# UPF0311 protein N136_03901: minibinder design notes

Target, UPF0311 protein N136_03901: MVTGLLEPHLEFAFELRVEVGEPVRIGGEGGEDRNFTPITGGVVEGPRLRGRVVPGGGDWWITRGETTFLDARYLLEADDGATIDIVNRGYFWLADPGYAAAFEAREHIPEEALYYRTAPVFSTAAPEHAWLGRHQFVGMARPGPDRVDIRVFVLS

Starting minibinder: SKKEERKFVRKVKVEILRQVIEKVKSGELKTPEEVRDFVVKELEKNGLEVKKPKLHVTDEAFKIDVFQKNPNYGDEEQYISLNLSSLLKYLN

Computed backbone of the complex, before any changes:
């Protein structure tokens, strides 16, 4: 029976092109391992937001079994000069384990061979961007050499 | 340099991963212990002196950790970790 409940709807908002440096291994015990990847800059491009990724943030990621738990924190600067805070948590795992060597080599991996999805949370005091602080978002990420590209969708 | 050492170790890891995936899928390597011994052997063939290899195996995790040094780049030890958890479904 159709209940008349709203269906979720995702609309593309902007892409984060997040430049990253070499990971630093923090370490861990057993099947858990902790790492930090510095964020060195980048670009924000899209219909709802344009700007840059401010260097100085990073991702404190943890592996447990085949799953990587992502925990990135950084700033964006919009073209109008506004500062936007982002916390971007999510999950990464290889849907096709045959790509493990290619992933280590930083070679291209088809998006469908990965689960690489996030739920970014934004905060800003800028009135022009206030909608970011009152909506839910999904990120669709793709790894690249020295960069992670994240298409951000708003749940409307 | 540390940058050159990291690049070399990554190249060795990539080659070892390709072989491990192939040999586990074919059944040539059947147990986590066989995979560990293969990994250690291949690291040593590439001039990496392996110390205290650790095998971490649970229902969900399969990881091989080693400390190694590369005599061509001095005495500095480096931690090498291979997360092979996605291959557990092919092993005994």
């Amino acid at each position: 029976m159709v209940t008349g409940l709203l269906e979720p709807h995702l609309e593309f908002a902007f892409e984060l092109r997040v430049e990253v440096g070499e990971p630093v291994r923090i370490g861990g015990e057993g099947g858990e391992d902790r790492n930090f990847t510095p964020i060195t800059g980048g670009v924000v491009e899209g219909p709802r937001l344009r700007g840059r990724v401010v260097p100085g943030g990073g991702d404190w990621w943890i592996t447990r079994g085949e799953t990587t738990f992502l925990d990135a924190r950084y700033l964006l600067e919009a073209d109008d000069g506004a500062t936007i805070d982002i916390v971007n948590r999510g999950y990464f795992w290889l849907a096709d384990p045959g790509y493990a060597a290619a992933f280590e080599a930083r070679e291209h991996i088809p998006e469908e061979a990965l689960y690489y999805r996030t739920a970014p949370v934004f905060s800003t005091a800028a009135p022009e961007h206030a909608w970011l602080g009152r909506h839910q978002f999904v990120g669709m990420a793709r790894p690249g050499p020295d960069r992670v590209d994240i298409r951000v969708f708003v749940l409307s | 340099s540390k940058k050159e050492e990291r690049k070399f170790v990554r190249k060795v890891k990539v080659e070892i991963l390709r072989q491990v995936i192939e040999k586990v899928k074919s059944g040539e390597l059947k147990t986590p212990e066989e995979v560990r011994d293969f990994v250690v052997k291949e690291l040593e063939k590439n001039g990496l002196e392996v110390k205290k290899p650790k095998l971490h195996v649970t229902d969900e995790a399969f990881k091989i950790d080693v400390f190694q040094k590369n005599p061509n780049y001095g005495d500095e030890e480096q931690y090498i970790s291979l997360n092979l958890s996605s291959l557990l479904k092919y092993l005994n």

Every statement about binding on this page is a computed prediction, structures included, and none of it has been measured.

## Helix 1 and the target's helical alanines

The first candidate, V14L with I21G, was checked in silico and looked like a large binder downgrade. In the parent sequence, Val14 on helix 1 packed against the target's Glu104 and Ala105, while Ile21 made only light contact with Pro97, Gly98, Ala100 and Ala101. The model could not place the mutated binder reliably, so its new contacts are unknown. Glycine removes the whole side chain at 21 and tends to loosen a helix, which may have contributed. The parent sequence was kept.

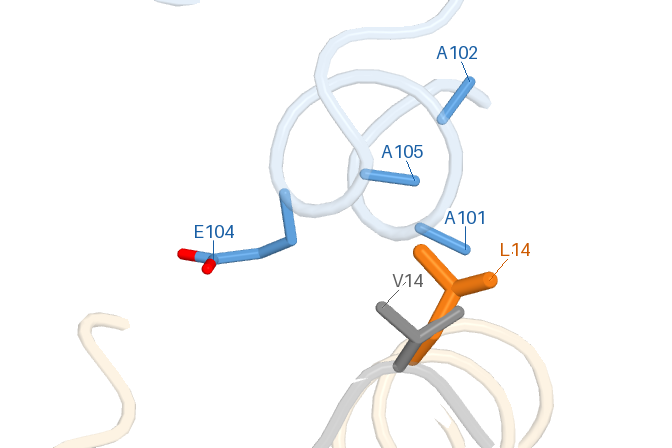
V14L on the binder, with the old side chain in gray, the new one in orange and the target's Ala101, Ala102, Glu104 and Ala105 in blue. Dashes in these pictures mark polar contacts in a single prediction; some don't hold up in repeat predictions, and the text doesn't count them.

The next candidate carried R10D, K13M and V14L, and was predicted to underperform the parent sequence by a wide margin in binding the target. Arg10 had formed a salt bridge with the target's Glu22, though it also sat near the like-charged Arg106. Lys13 had paired with the target's Glu104 and packed on it. No trustworthy pose came back. A likely factor is charge: aspartate would repel Glu22, and methionine cannot pair with Glu104. The three mutations were not separated, and none was carried forward.

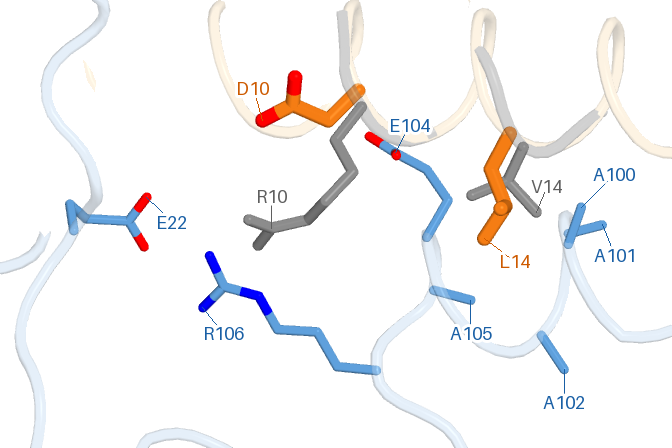
R10D and V14L laid onto the earlier design's pose, with the target's Glu22, Ala100, Ala101, Ala102, Glu104, Ala105 and Arg106.

Bearing R10K and L87A, the binder was predicted to bind the target much less strongly. Lysine keeps the positive charge that Arg10 offered to the target's Glu22, so loss of charge cannot be the explanation here. Leu87, on helix 3, had no steady contact with the target, and trimming it to alanine may have disturbed the binder's own packing. Without a dependable pose, the contacts could not settle which mutation mattered. The parent sequence remained in place.

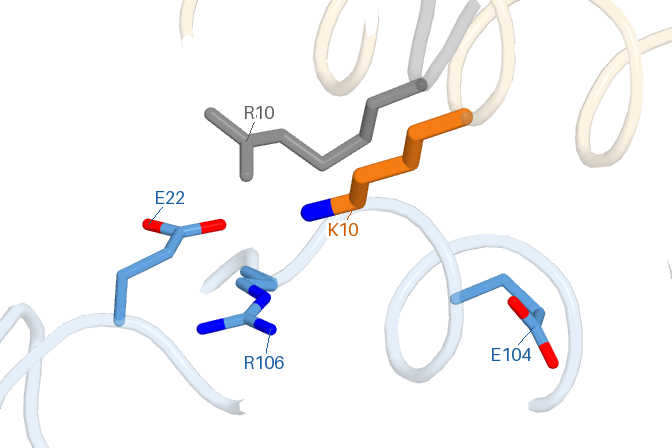
R10K on the binder, with the target's Glu22, Glu104 and Arg106.

Status of V14I, I21M and H56Y: predicted affinity retained from the parent sequence. Ile14 kept Val14's packing on the target's Glu104 and Ala105, probably because the two side chains are alike in shape and greasiness. Met21 packed on Gly98 and Ala100, where isoleucine had made only slight contact, and Tyr56 on strand 2 still covered Gly30 as His56 had. Nearby, the binder's Leu17 shifted its packing from Glu104 to Ala100, and Ser86 gained packing on Glu66. With no net gain, these mutations were not adopted.

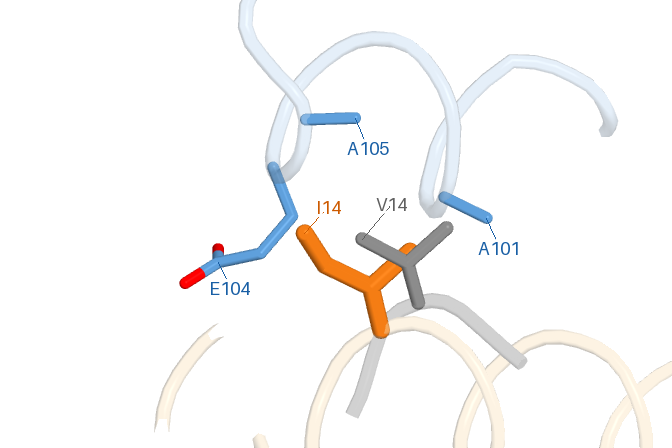
V14I on the binder, with the target's Ala101, Glu104 and Ala105.

## Strand 4 and the upper turns of helix 1

K69A with Y79F was checked in silico and looked like a wash. Tyr79, on strand 4, had both hydrogen-bonded to the target's Arg25 and packed against it. Phenylalanine lacks the hydroxyl, and only the packing remained. That suggests the hydrogen bond was worth little here, although K69A came along with it. Residue 69, on strand 3, had no steady target contact before or after. The parent sequence was left as it was.

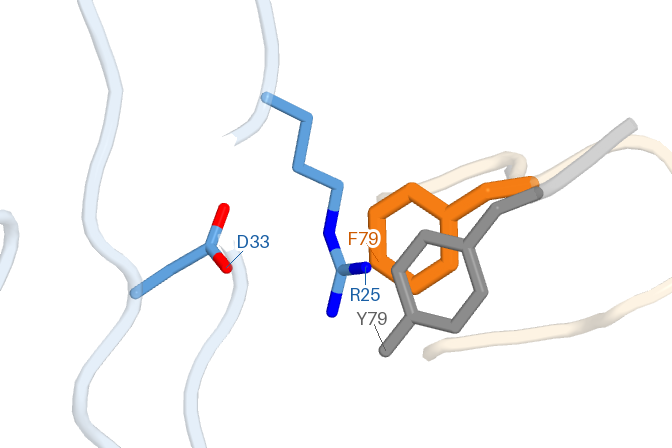
Y79F on the binder, with the target's Arg25 and Asp33.

The candidate carrying R10M, E60R and S81A was predicted to underperform the parent sequence by a large margin. Methionine cannot form the salt bridge that Arg10 made with the target's Glu22, which may be part of the reason. Glu60, in a loop, had only brushed the target's Gly65 and Glu66, and Ser81 on strand 4 had no steady contact. The model gave no pose firm enough to show what replaced these, and the mutations were set aside together.

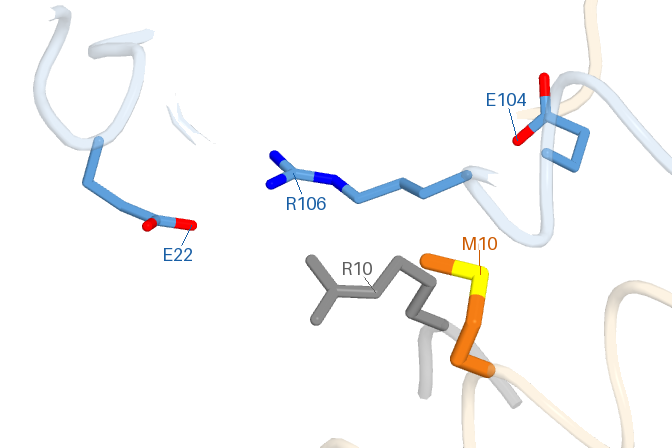
R10M on the binder, with the target's Glu22, Glu104 and Arg106.

Bearing R10I, L17M and N83K, the binder was predicted to bind the target far less strongly. Arg10 again gave up its charge. Leu17 had packed on the target's Ala101 and Glu104, and the side chain of Asn83, on strand 4, had hydrogen-bonded to the backbone of Gly65. The new contacts could not be read because the predicted placement was too uncertain. Isoleucine's inability to pair with Glu22 is one plausible cause, but the blame cannot be divided among the three. The parent sequence stood.

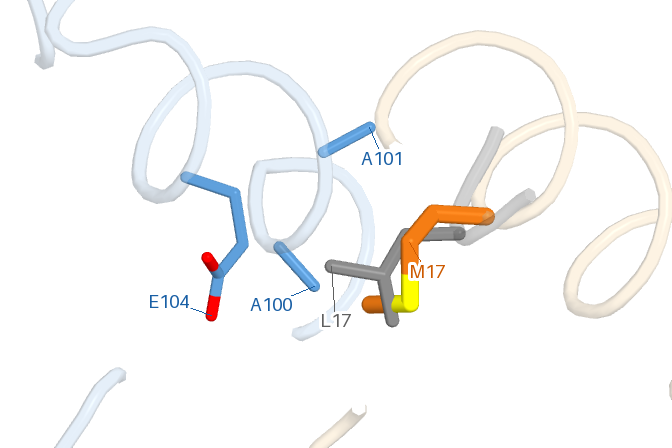
L17M on the binder, with the target's Ala100, Ala101 and Glu104.

Status of N83D with Y90I: affinity predicted to be greatly diminished versus the parent sequence. Aspartate is close to asparagine in size but carries a charge, which may suit the contact with Gly65's backbone less well than a neutral amide. Tyr90, on helix 3, had made only a faint contact with the target's Pro97. Again the pose was unreliable, so this reading is tentative, and the candidate was not carried forward.

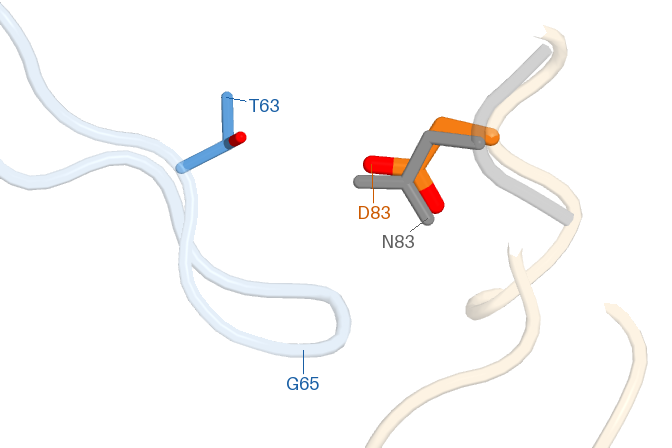
N83D on the binder, with the target's Thr63 and Gly65.

## Strand 3 and the start of helix 3

K63I, a single mutation, was checked in silico and looked like a binder downgrade. Lys63 sits on strand 3, where the parent sequence placed it close to the target's Arg25, a residue of the same charge. Removing that charge might have been expected to help, yet the prediction went the other way. With no confident placement of Ile63, the contacts do not explain the result. Lys63 was retained.

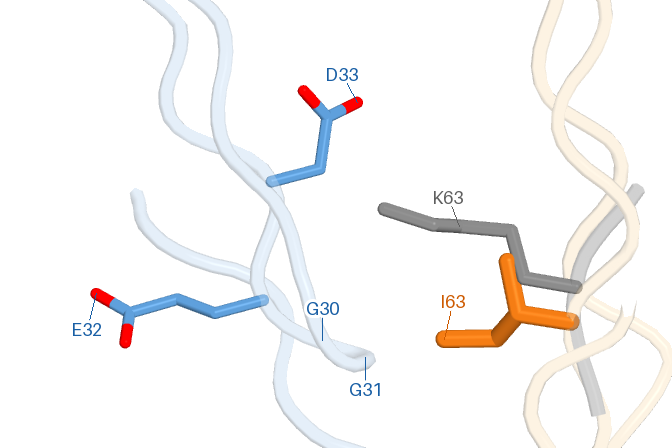
K63I on the binder, with the target's Gly30, Gly31, Glu32 and Asp33.

The candidate with S85R alone was predicted to underperform the parent sequence by a wide margin. Ser85, on helix 3, had packed on the target's Gly65 and Glu66. Arginine could in principle attract Glu66, but it is far larger than serine, and its size may have been the problem. No dependable pose was available to confirm that. Serine stayed at 85.

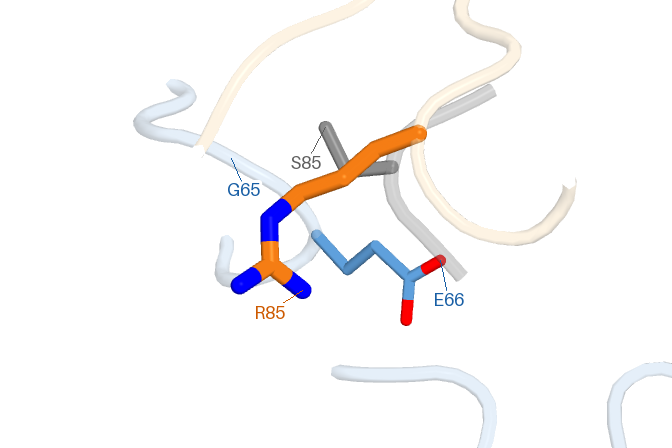
S85R on the binder, with the target's Gly65 and Glu66.

## The patch around the target's Arg25

Bearing T58D, Y79D and S81Y, the binder was predicted to bind the target more strongly. Asp79 replaced tyrosine's hydrogen bond and packing with a salt bridge to the target's Arg25. Tyr81 packed on Arg25 and Asp33, where serine had reached nothing steadily. Residue 58, in a loop, showed no steady contact either way, while the binder's Lys63 gained packing on Gly31. Opposite charge at 79 and added aromatic surface at 81 are the likely contributors, though they were not tested apart. All three mutations entered the parent sequence.

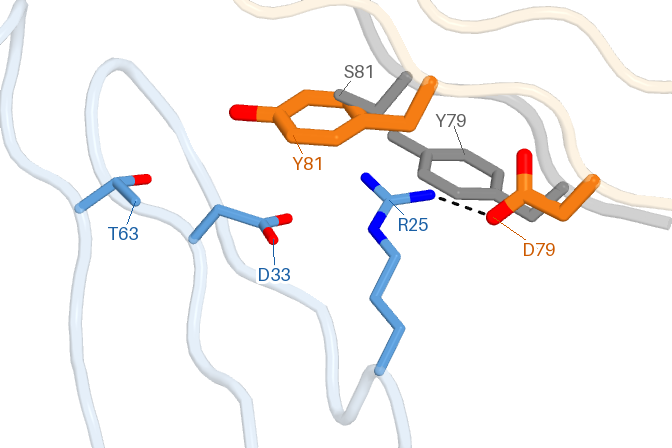
S81Y and Y79D on the binder, with the target's Arg25, Asp33 and Thr63.

Status of R10Y with K25S: affinity predicted to be diminished versus the parent sequence. Arg10 had held a salt bridge with the target's Glu22 and packed on Arg106 despite the like charge. Tyr10 made only slight contact with Glu22 and Glu104, and being uncharged it could not replace the salt bridge, a probable reason for the loss. Lys25, also on helix 1, had touched Gly98 lightly, and serine lost even that. Neither mutation was kept.

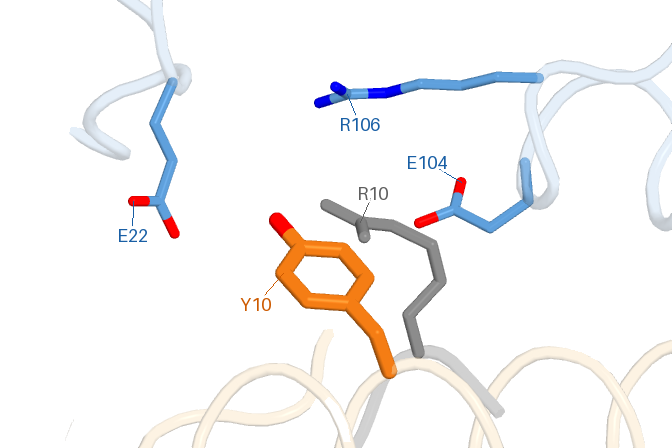
R10Y on the binder, with the target's Glu22, Glu104 and Arg106.

D65H, tested alone, was checked in silico and looked like a wash. Asp65 on strand 3 had formed a salt bridge with the target's Arg25, whereas His65 only grazed it. The binder's Lys63 gained a hydrogen bond to Thr63. Asp79 also paired with Arg25 in the parent sequence, so it may have covered for the lost charge. The parent sequence kept Asp65.

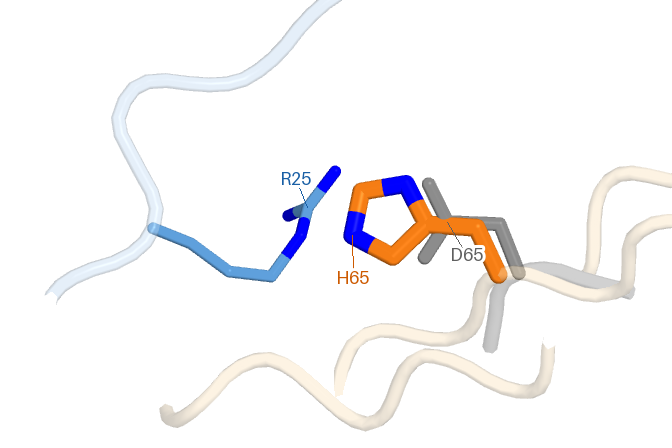
D65H on the binder, with the target's Arg25.

## Helix 3 and the loops it faces

The candidate carrying S86F alone was predicted to outperform the parent sequence in binding the target. Ser86, on helix 3, had packed only on the target's Pro97. Phe86 packed on Pro97, Ala100 and Glu66, and the larger hydrophobic surface probably accounts for the gain. Elsewhere, the binder's Tyr81 gained a hydrogen bond to Thr63, while Lys13 lost its packing on Glu104. S86F joined the parent sequence.

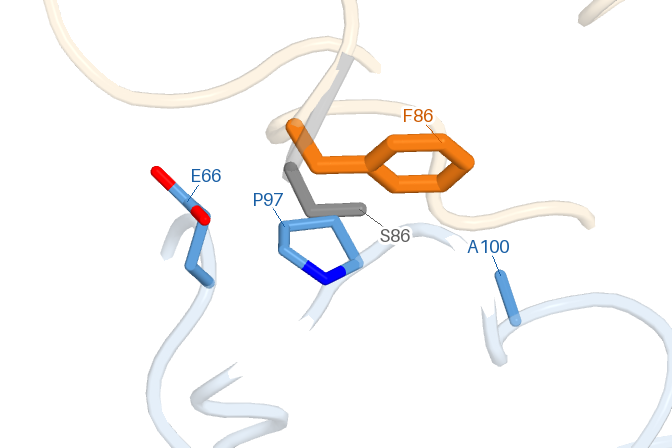
S86F on the binder, with the target's Glu66, Pro97 and Ala100.

Bearing S85G alone, the binder was predicted to bind the target less strongly. Ser85's packing on the target's Gly65 and Glu66 shrank to a light touch, and neighboring Phe86 lost its packing on Glu66. Glycine has no side chain to fill the space, which is the likely reason. Ser85 was kept.

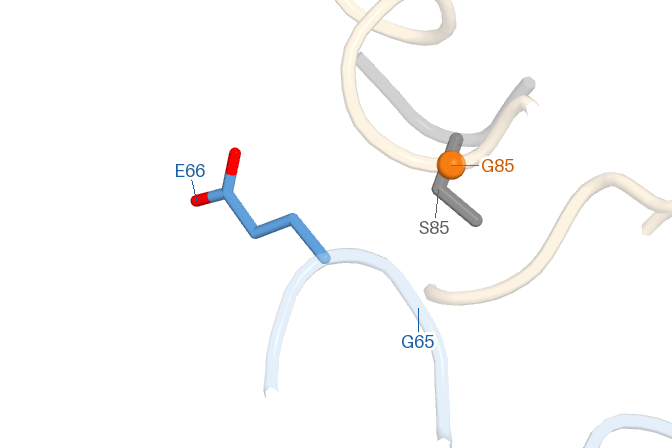
S85G on the binder, with the target's Gly65 and Glu66.

Status of K63S with F67K: predicted affinity improved over the parent sequence. Lys63's side chain had by now hydrogen-bonded to the backbone of the target's Gly30 and Glu32, and Ser63 made no steady contact. Residue 67, also on strand 3, had none before or after. Other contacts disappeared too: His56's hydrogen bond to Gly31's backbone, Tyr81's to Thr63, and Ser85's packing on Glu66. The contacts therefore do not explain the gain. Both mutations were carried forward.

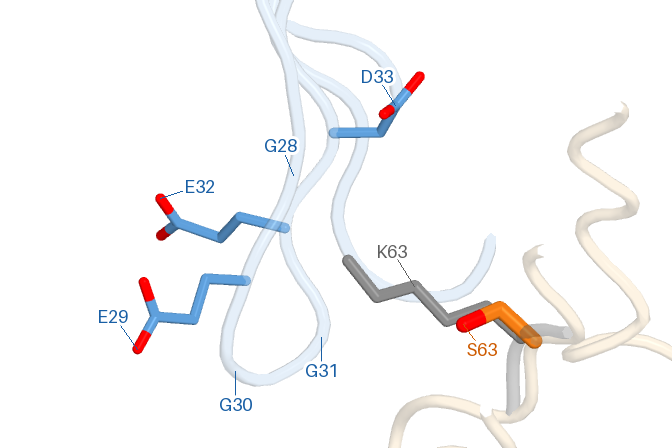
K63S on the binder, with the target's Gly28, Glu29, Gly30, Gly31, Glu32 and Asp33.

H56N with S85R was checked in silico and looked like a large binder downgrade. Asn56 lost His56's packing on the target's Gly30 and Gly31. Arg85 did pack on Gly65 and Glu66, where serine had packed on Gly65 alone. Arg10 gained a salt bridge with Glu22, but the binder's Arg6 lost its own to the same residue, and Asp58 and Glu60 both lost theirs to Arg64. That net loss of charge pairs may explain the drop. The parent sequence was unchanged.

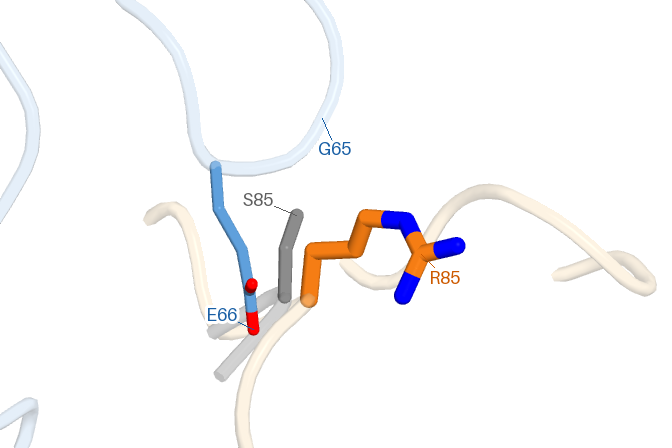
S85R on the binder, with the target's Gly65 and Glu66.

## The complete binder

The overall best was the parent sequence as it then stood, with T58D, K63S, F67K, Y79D, S81Y and S86F relative to the start. It was predicted to bind far better than the starting design.

Best design: SKKEERKFVRKVKVEILRQVIEKVKSGELKTPEEVRDFVVKELEKNGLEVKKPKLHVDDEAFSIDVKQKNPNYGDEEQDIYLNLSFLLKYLN

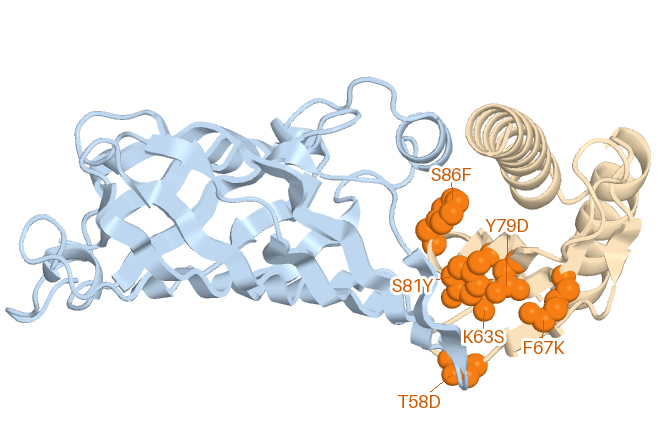
The whole final complex, with the target in pale blue, the binder in pale orange and the side chains that differ from the start as orange spheres.

## What this target wants from a binder

The predictions favor a helix 1 that presents positive charge to the target's Glu22, Glu104 and Glu107, as Arg6, Lys13 and Arg18 did in the final model. Arg10 is best left alone: every replacement tried scored as a loss, lysine included, though always alongside other mutations. Between the charges, modest hydrophobic side chains at 14 and 17 suit the target's alanines. Valine or isoleucine at 14 looked acceptable, while leucine appeared only in candidates that fell.

Around the target's Arg25, the predictions favor acid at 79 and an aromatic at 81, two mutations that arrived together. Asp65 also pairs with Arg25 but looked replaceable. Acids at 58 and 60 met Arg64 in the final model.

On helix 3, the clearest single lesson is a large hydrophobic side chain at 86, against Pro97 and Ala100. Next to it, 85 favors small but not absent: glycine alone and arginine alone both looked worse than serine. Asn83 is worth keeping for its bond to Gly65's backbone, since both charged replacements came in candidates that fell sharply.

Some positions resist a simple rule. At 63, isoleucine looked worse and serine, paired with F67K, looked better, for reasons the contacts do not show. At 56, a ring that covers Gly30 seems preferable to asparagine, though neither histidine's nor tyrosine's value was tested alone.